Designing a nanobody against an Asgard Lrp/AsnC regulator

The nanobody covers a mostly helical surface of its target, an Lrp/AsnC family transcriptional regulator from the Asgard group. Acidic side chains lie here beside a tyrosine, a glutamine and a leucine, offering both polar partners and places for nonpolar packing.

The target sequence is: MATPVEENYLKAYVMCTVQLGKTNEVLAALKKIPNITSVAVITGEYDIIVRVETKTMDEMYDRTQEIHLVKGIVETTTSVIQKEF

The starting nanobody is: EVQLLESGGGEVQPGGSLRLSCAASGFTFSSYIMSWYRQAPGKQREWVSIIFLAGRAYYAESVKGRFTISRDNAKNTLYLQMSSLRAEDTAVYYCARLARGARRLISEEGVDYWGQGTLVTVKP

The two are predicted to dock like this:
């Protein structure tokens, strides 16, 4: 028996590249942005991956743009989660 | 057919206040991040403030605490409330619409439409 949640969240990952030496500043700034549910420092082409969950597409758009505004972030790429298992 | 029409500029004494308005038409105002820029005589145009779709706002350090950006989506109008005005605030103020998906939010590169500007003069 399932108890459906009336609130549908939009979910996305925002992959970020960060200026050399700015990771800690970026992490501190990301803590101030709402709807971020996790932040990971990663290896490879990107430096940080950010999980974002919002109730509306306007909020999702705003959050991804606010992440991009963070001083020290060079580029972002957003992938909206279509399905999660 | 996109139009951004600024108003509210004028002359003011130091320490005074002004409220700028930007009437928007020809597009879905509520779907765009909006900003204010200014250009002092002989200087490059500089970013002043930005307001996101749901109303979160950010400010250039030089105006933080003195200026307040707001939007009224029902009236398709962007506002800039300016207080504690100083001589260095003298400039033409521009309403600006950011392109959807712009990669640069606080530079002219991200702006796809500009208003004609409204002059604010703060007397020395």
């Amino acid at each position: 028996m399932a108890t459906p949640v009336e609130e549908n969240y939009l979910k996305a990952y925002v992959m970020c590249t960060v200026q050399l030496g700015k990771t800690n500043e970026v992490l501190a700034a990301l803590k101030k942005i709402p709807n971020i549910t996790s932040v990971a420092v990663i290896t490879g082409e990107y430096d940080i991956i950010v999980r974002v969950e919002t109730k509306t597409m306007d909020e999702m758009y705003d959050r991804t743009q606010e992440i991009h505004l963070v001083k020290g972030i060079v580029e972002t790429t957003t992938s909206v989660i279509q399905k999660e298992f | 057919e996109v139009q951004l029409l600024e108003s509210g500029g004028g002359e003011v004494q130091p320490g005074g206040s002004l409220r700028l308005s930007c009437a928007a038409s020809g597009f879905t105002f509520s779907s765009y991040i909006m900003s204010w820029y200014r250009q002092a005589p002989g200087k490059q145009r500089e970013w002043v403030s930005i307001i996101f779709l749901a109303g979160r706002a950010y400010y250039a350090e030089s105006v933080k605490g003195r200026f307040t950006i707001s939007r009224d989506n029902a009236k398709n109008t962007l506002y800039l409330q300016m207080s504690s005005l100083r001589a260095e605030d003298t400039a033409v103020y521009y309403c600006a619409r950011l392109a959807r998906g712009a990669r640069r939010l606080i530079s002219e590169e991200g702006v796809d439409y500009w208003g004609q500007g409204t002059l604010v003069t703060v007397k020395p």

Every statement about binding rests on a prediction of the interface, so structures and outcomes alike are computed rather than measured. Numbering runs sequentially along each chain and follows no antibody scheme.

All three binding loops meet the target at the start. CDR1 contributes Ile33; CDR2 contributes Phe52, Leu53, Ala54, Arg56 and Tyr58; and CDR3 contributes Arg100, Gly101, Leu105 and Ile106.

1. Should proline in place of Arg103 and leucine in place of Ile106, both in CDR3, go into affinity maturation? Yes; together they are predicted to boost binding, and both are carried forward. Arg103 grazes the target's His68 and Thr76, whereas proline grazes only His68. Leucine rests on the target's Leu69, as isoleucine does. Proline may stiffen the loop, or leucine may fit better, but the contacts show no clear cause and neither mutation can claim the credit alone.

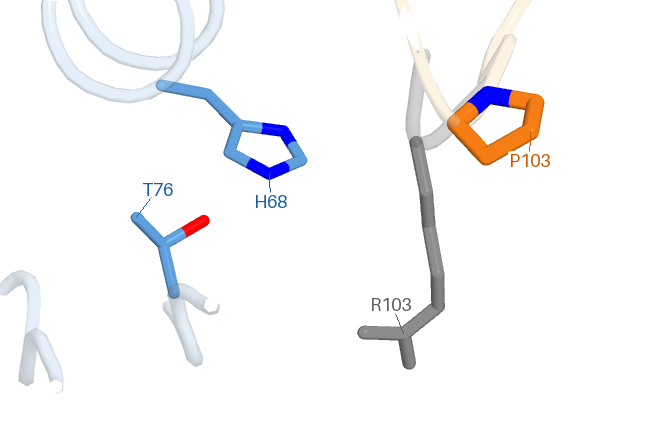
Proline (orange) in place of Arg103 (gray), with the target's His68 and Thr76 in blue. In every panel, a dashed line is a polar contact in that particular model; a bond that most other predictions lack is treated as absent in the text.

2. Does leucine in place of Ala54, in CDR2, lose or gain affinity relative to the best design so far? It gains a great deal of predicted affinity, and is kept. Alanine offers only a backbone hydrogen bond to the target's Asp62. Leucine preserves that bond and also reaches the target's Asp58 and Glu59. Even acidic residues have nonpolar carbons, and covering them probably accounts for the gain.

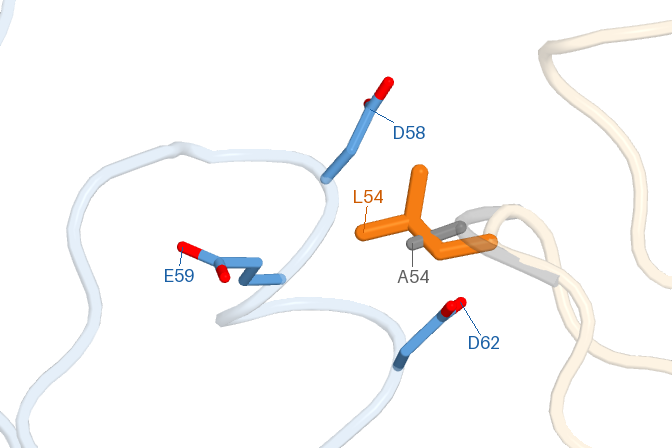
Leucine in place of Ala54, with the target's Asp58, Glu59 and Asp62.

3. Is it correct that tyrosine in place of Gly101, in CDR3, outperforms the best design so far? It is; modelled binding improves, and the mutation stays. Glycine makes a backbone hydrogen bond to the target's Tyr61. The new tyrosine packs against Tyr61 instead, while the binder's Arg100 picks up a backbone bond to it. The loop thus seems to add aromatic packing without giving up a polar anchor.

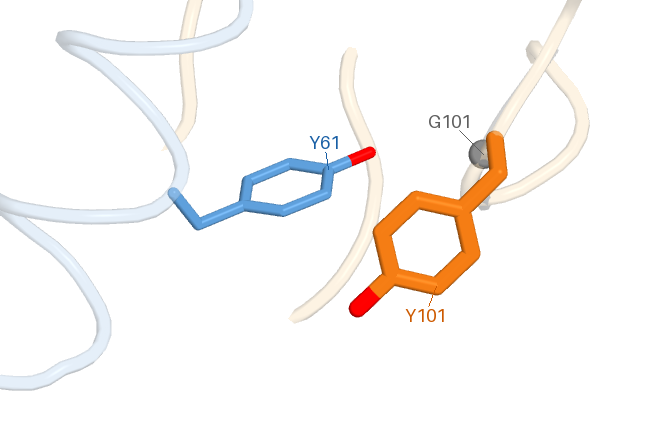
Tyrosine in place of Gly101, with the target's Tyr61.

4. Should we adopt proline in place of Phe52, in CDR2? No; it is predicted to undermine binding severely. The phenylalanine ring spans the target's Asp62, Gln65, Glu66 and Leu69, while proline reaches only Asp62. The nanobody shifts, and its Arg56 loses contact with the target's Pro34 and a hydrogen bond to the backbone of Lys32. New contacts, including the binder's Trp47 and Ile50 against the target's Leu69, apparently cannot compensate.

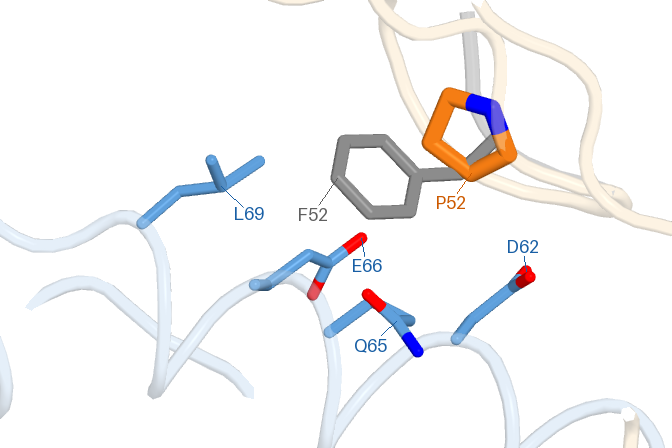
Proline in place of Phe52, with the target's Asp62, Gln65, Glu66 and Leu69.

5. Is affinity lost or gained with alanine in place of Leu54? Much is lost in the prediction, so leucine stays. The backbone bond to the target's Asp62 survives, but the packing against Asp58 and Glu59 disappears. This reverses the second trial and supports the idea that the reach of the side chain is what matters.

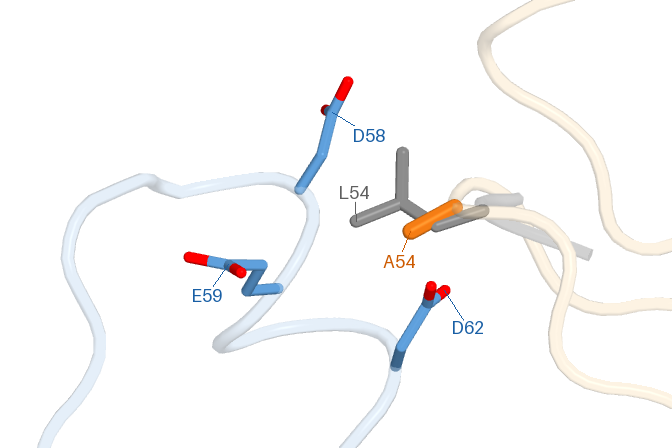
Alanine in place of Leu54, with the target's Asp58, Glu59 and Asp62.

6. Can we say that asparagine in place of Leu53, in CDR2, outperforms the best design so far? We cannot; its computed binding is far weaker. Asparagine keeps leucine's contacts with the target's Tyr61 and Asp62, including the backbone bond, but both it and the neighbouring Leu54 lose touch with the target's Asp58. A polar amide seems a poor substitute for a nonpolar side chain of similar shape here.

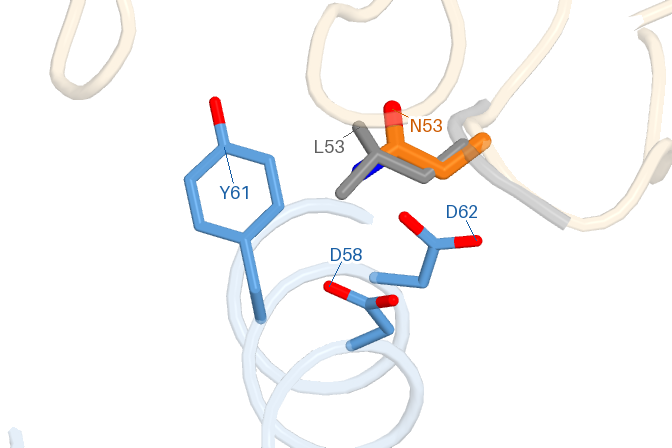
Asparagine in place of Leu53, with the target's Asp58, Tyr61 and Asp62.

7. Should serine in place of Arg100 and isoleucine in place of Leu106 go forward? No; this CDR3 pair is expected to weaken binding. Serine retains the backbone bond to the target's Tyr61 but lacks arginine's packing against it, while either residue at position 106 touches the target's Leu69. The shorter side chain at position 100 is the likelier cause, though this trial cannot separate the two.

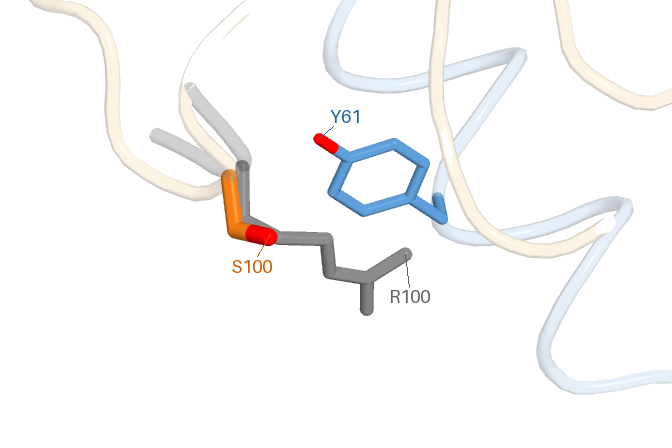
Serine in place of Arg100, with the target's Tyr61.

8. Does phenylalanine in place of Leu53 lower or raise affinity? It lowers predicted affinity sharply. Leucine fits against the target's Asp58, Tyr61 and Asp62, whereas the variant cannot be placed reliably, leaving no new contacts to inspect. The ring may be too bulky. Taken with the asparagine result, this suggests that the position needs a particular size as well as nonpolar character.

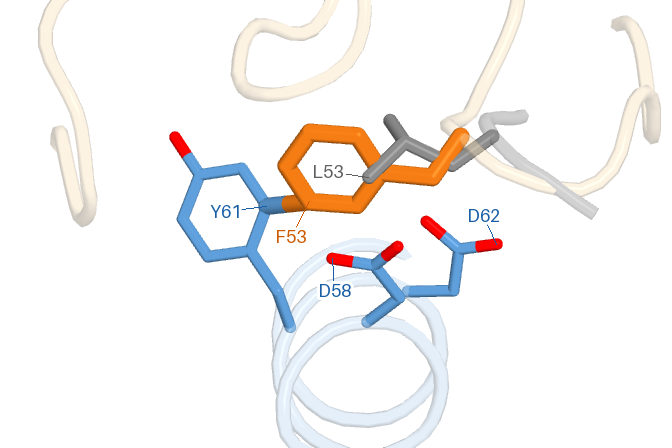
Phenylalanine in place of Leu53, with the target's Asp58, Tyr61 and Asp62.

9. Is it true that valine in place of the binder's Ile33, in CDR1, beats the best design so far? It is not; the variant is predicted to underperform. Isoleucine touches both Tyr61 and Gln65 on the target, and valine, one carbon smaller, touches only Tyr61. Both are branched and nonpolar, so the loss probably comes down to reach.

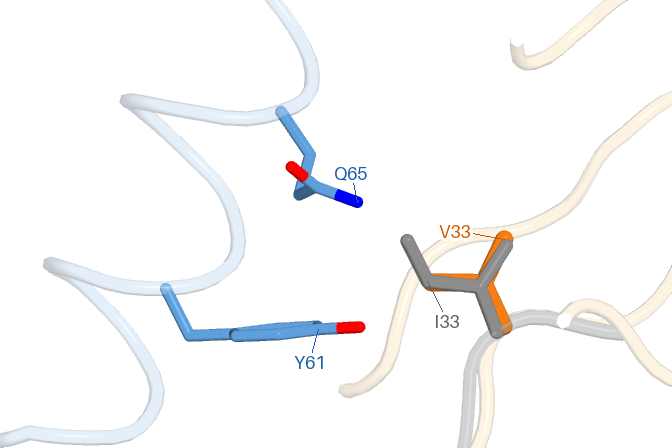
Valine in place of the binder's Ile33, with the target's Tyr61 and Gln65.

10. Do serine in place of Leu54 and arginine in place of Pro103 belong in the design? No; they are predicted to damage binding badly, and no dependable bound arrangement emerges. In the best design so far, Leu54 covers the target's Asp58 and Glu59, and Pro103 now has a backbone hydrogen bond to the target's Hi­s68. Losing leucine could suffice, given the alanine result, but arginine's share is unknown.

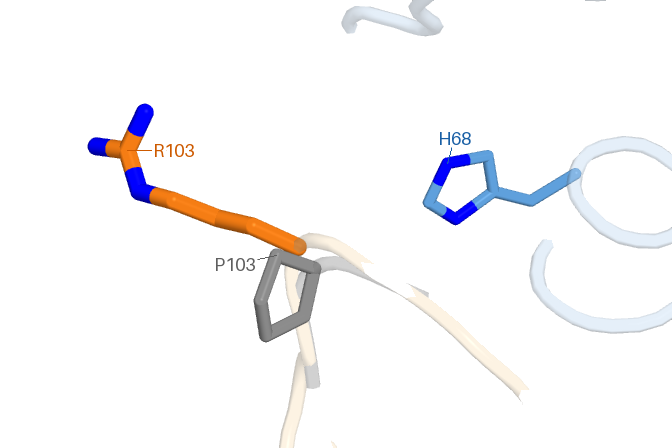
Arginine in place of Pro103, with the target's His68, the variant overlaid on the earlier design's pose.

11. Which way does affinity move with alanine in place of Leu54 and proline in place of Arg100? Computed affinity falls a long way. Alanine again gives up the target's Asp58 and Glu59. Proline only brushes the target's Tyr61, without arginine's packing or backbone bond, and the binder's Arg56 loses its bond to the target's Lys32. Proline may distort the loop, but alanine alone already brings a large loss.

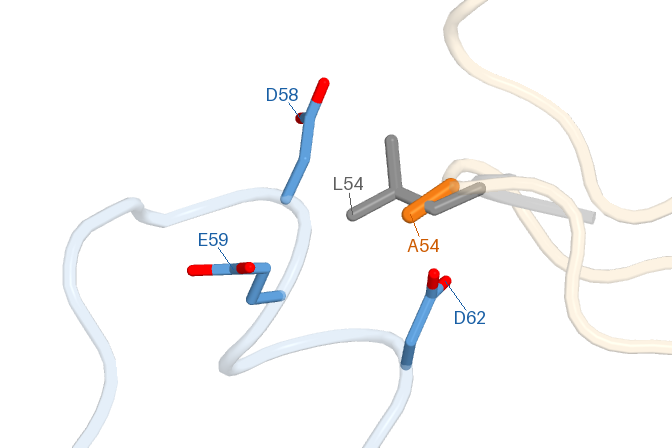
Alanine in place of Leu54, with the target's Asp58, Glu59 and Asp62.

12. Is it correct that serine in place of Arg100, with arginine in place of Pro103, outperforms the best design so far? No; modelled binding is weaker. Position 103 keeps its backbone bond to the target's His68 with either side chain. What disappears is the packing of position 100 against the target's Tyr61, along with the bond from the binder's Arg56 to the target's Lys32. Either loss may contribute.

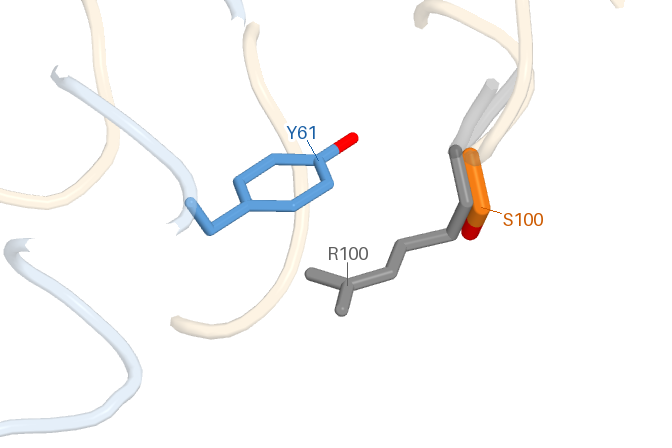
Serine in place of Arg100, with the target's Tyr61.

13. Should serine in place of Arg100 go forward by itself? No; it is predicted to undermine binding greatly. The backbone bond remains, but neither serine nor the binder's Tyr101 now lies against the target's Tyr61. Arginine's long side chain may both cover that ring and help position its neighbour. Both earlier pairs containing this serine keep the Tyr101 contact, which may be why they suffer less.

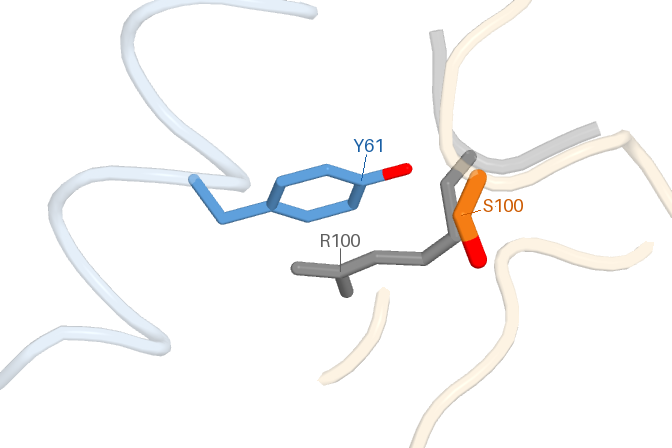
Serine in place of Arg100, with the target's Tyr61.

14. Does glycine in place of Arg56, in CDR2, gain or lose affinity? It loses heavily in the prediction, and its placement on the target is uncertain. Arginine forms a salt bridge with the target's Glu66, lies against Pro34 and Glu66, and hydrogen bonds to the backbone of Lys32. Glycine has no side chain for this work. Those interactions appear to outweigh any repulsion from the target's nearby Arg63.

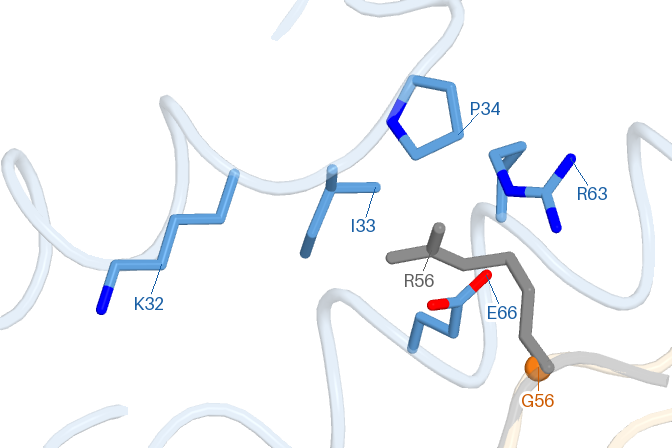
Glycine in place of Arg56, with the target's Lys32, Pro34, Arg63 and Glu66, the variant overlaid on the earlier design's pose.

15. Can we say that serine in place of Arg56 and methionine in place of Arg100 improve on the best design so far? We cannot; predicted binding is far poorer, with no trustworthy pose. Serine cannot reproduce the salt bridge to the target's Glu66, and whether methionine could replace arginine against the target's Tyr61 remains open. The glycine result suggests that losing Arg56 could be enough.

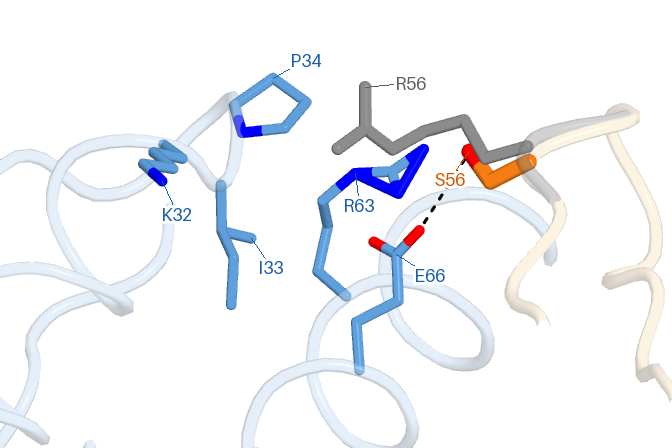
Serine in place of Arg56, with the target's Lys32, Pro34, Arg63 and Glu66.

16. Should proline in place of the binder's Ile33 and valine in place of Leu53 go into affinity maturation? No; they are expected to weaken binding drastically, and the variant finds no convincing position. The original residues both touch the target's Tyr61, and between them also cover Asp58, Asp62 and Gln65. Proline may disturb the backbone and valine may fall short, but their effects cannot be separated.

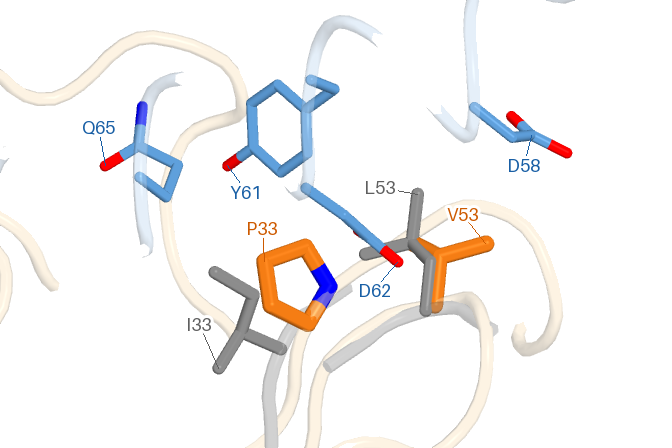
Valine in place of Leu53 and proline in place of the binder's Ile33, with the target's Asp58, Tyr61, Asp62 and Gln65.

The best design overall is that of the third trial, carrying Leu54, Tyr101, Pro103 and Leu106. Its interface is modelled with confidence, and it is predicted to bind far better than the starting nanobody.

Its sequence is: EVQLLESGGGEVQPGGSLRLSCAASGFTFSSYIMSWYRQAPGKQREWVSIIFLLGRAYYAESVKGRFTISRDNAKNTLYLQMSSLRAEDTAVYYCARLARYAPRLLSEEGVDYWGQGTLVTVKP

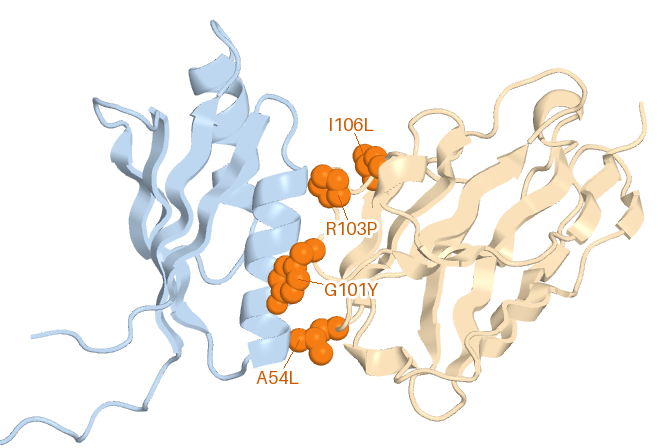
The final complex, with the target pale blue, the binder pale orange and the side chains that differ from the start as orange spheres.

What, then, does this target want? The predictions favor close packing along its helical face, even over acidic residues. In CDR2 that means a broad aromatic ring at position 52, leucine at 53, and leucine at 54 to reach the target's Asp58 and Glu59. Polar anchors accompany the packing: backbone bonds to the target's Asp62, and a long, positive arginine at 56 paired with the target's Glu66.

Around the target's Tyr61, the predictions favor isoleucine at binder position 33, arginine at 100 and tyrosine at 101. The binder's Pro103 and Leu106 are supported only as a pair, while its Tyr58 and Leu105 help cover the target's Leu69 but remain untested. The predictions argue against shortening the side chains at 33, 54, 56 or 100, against proline at 52, and against either a polar amide or a bulky ring at 53.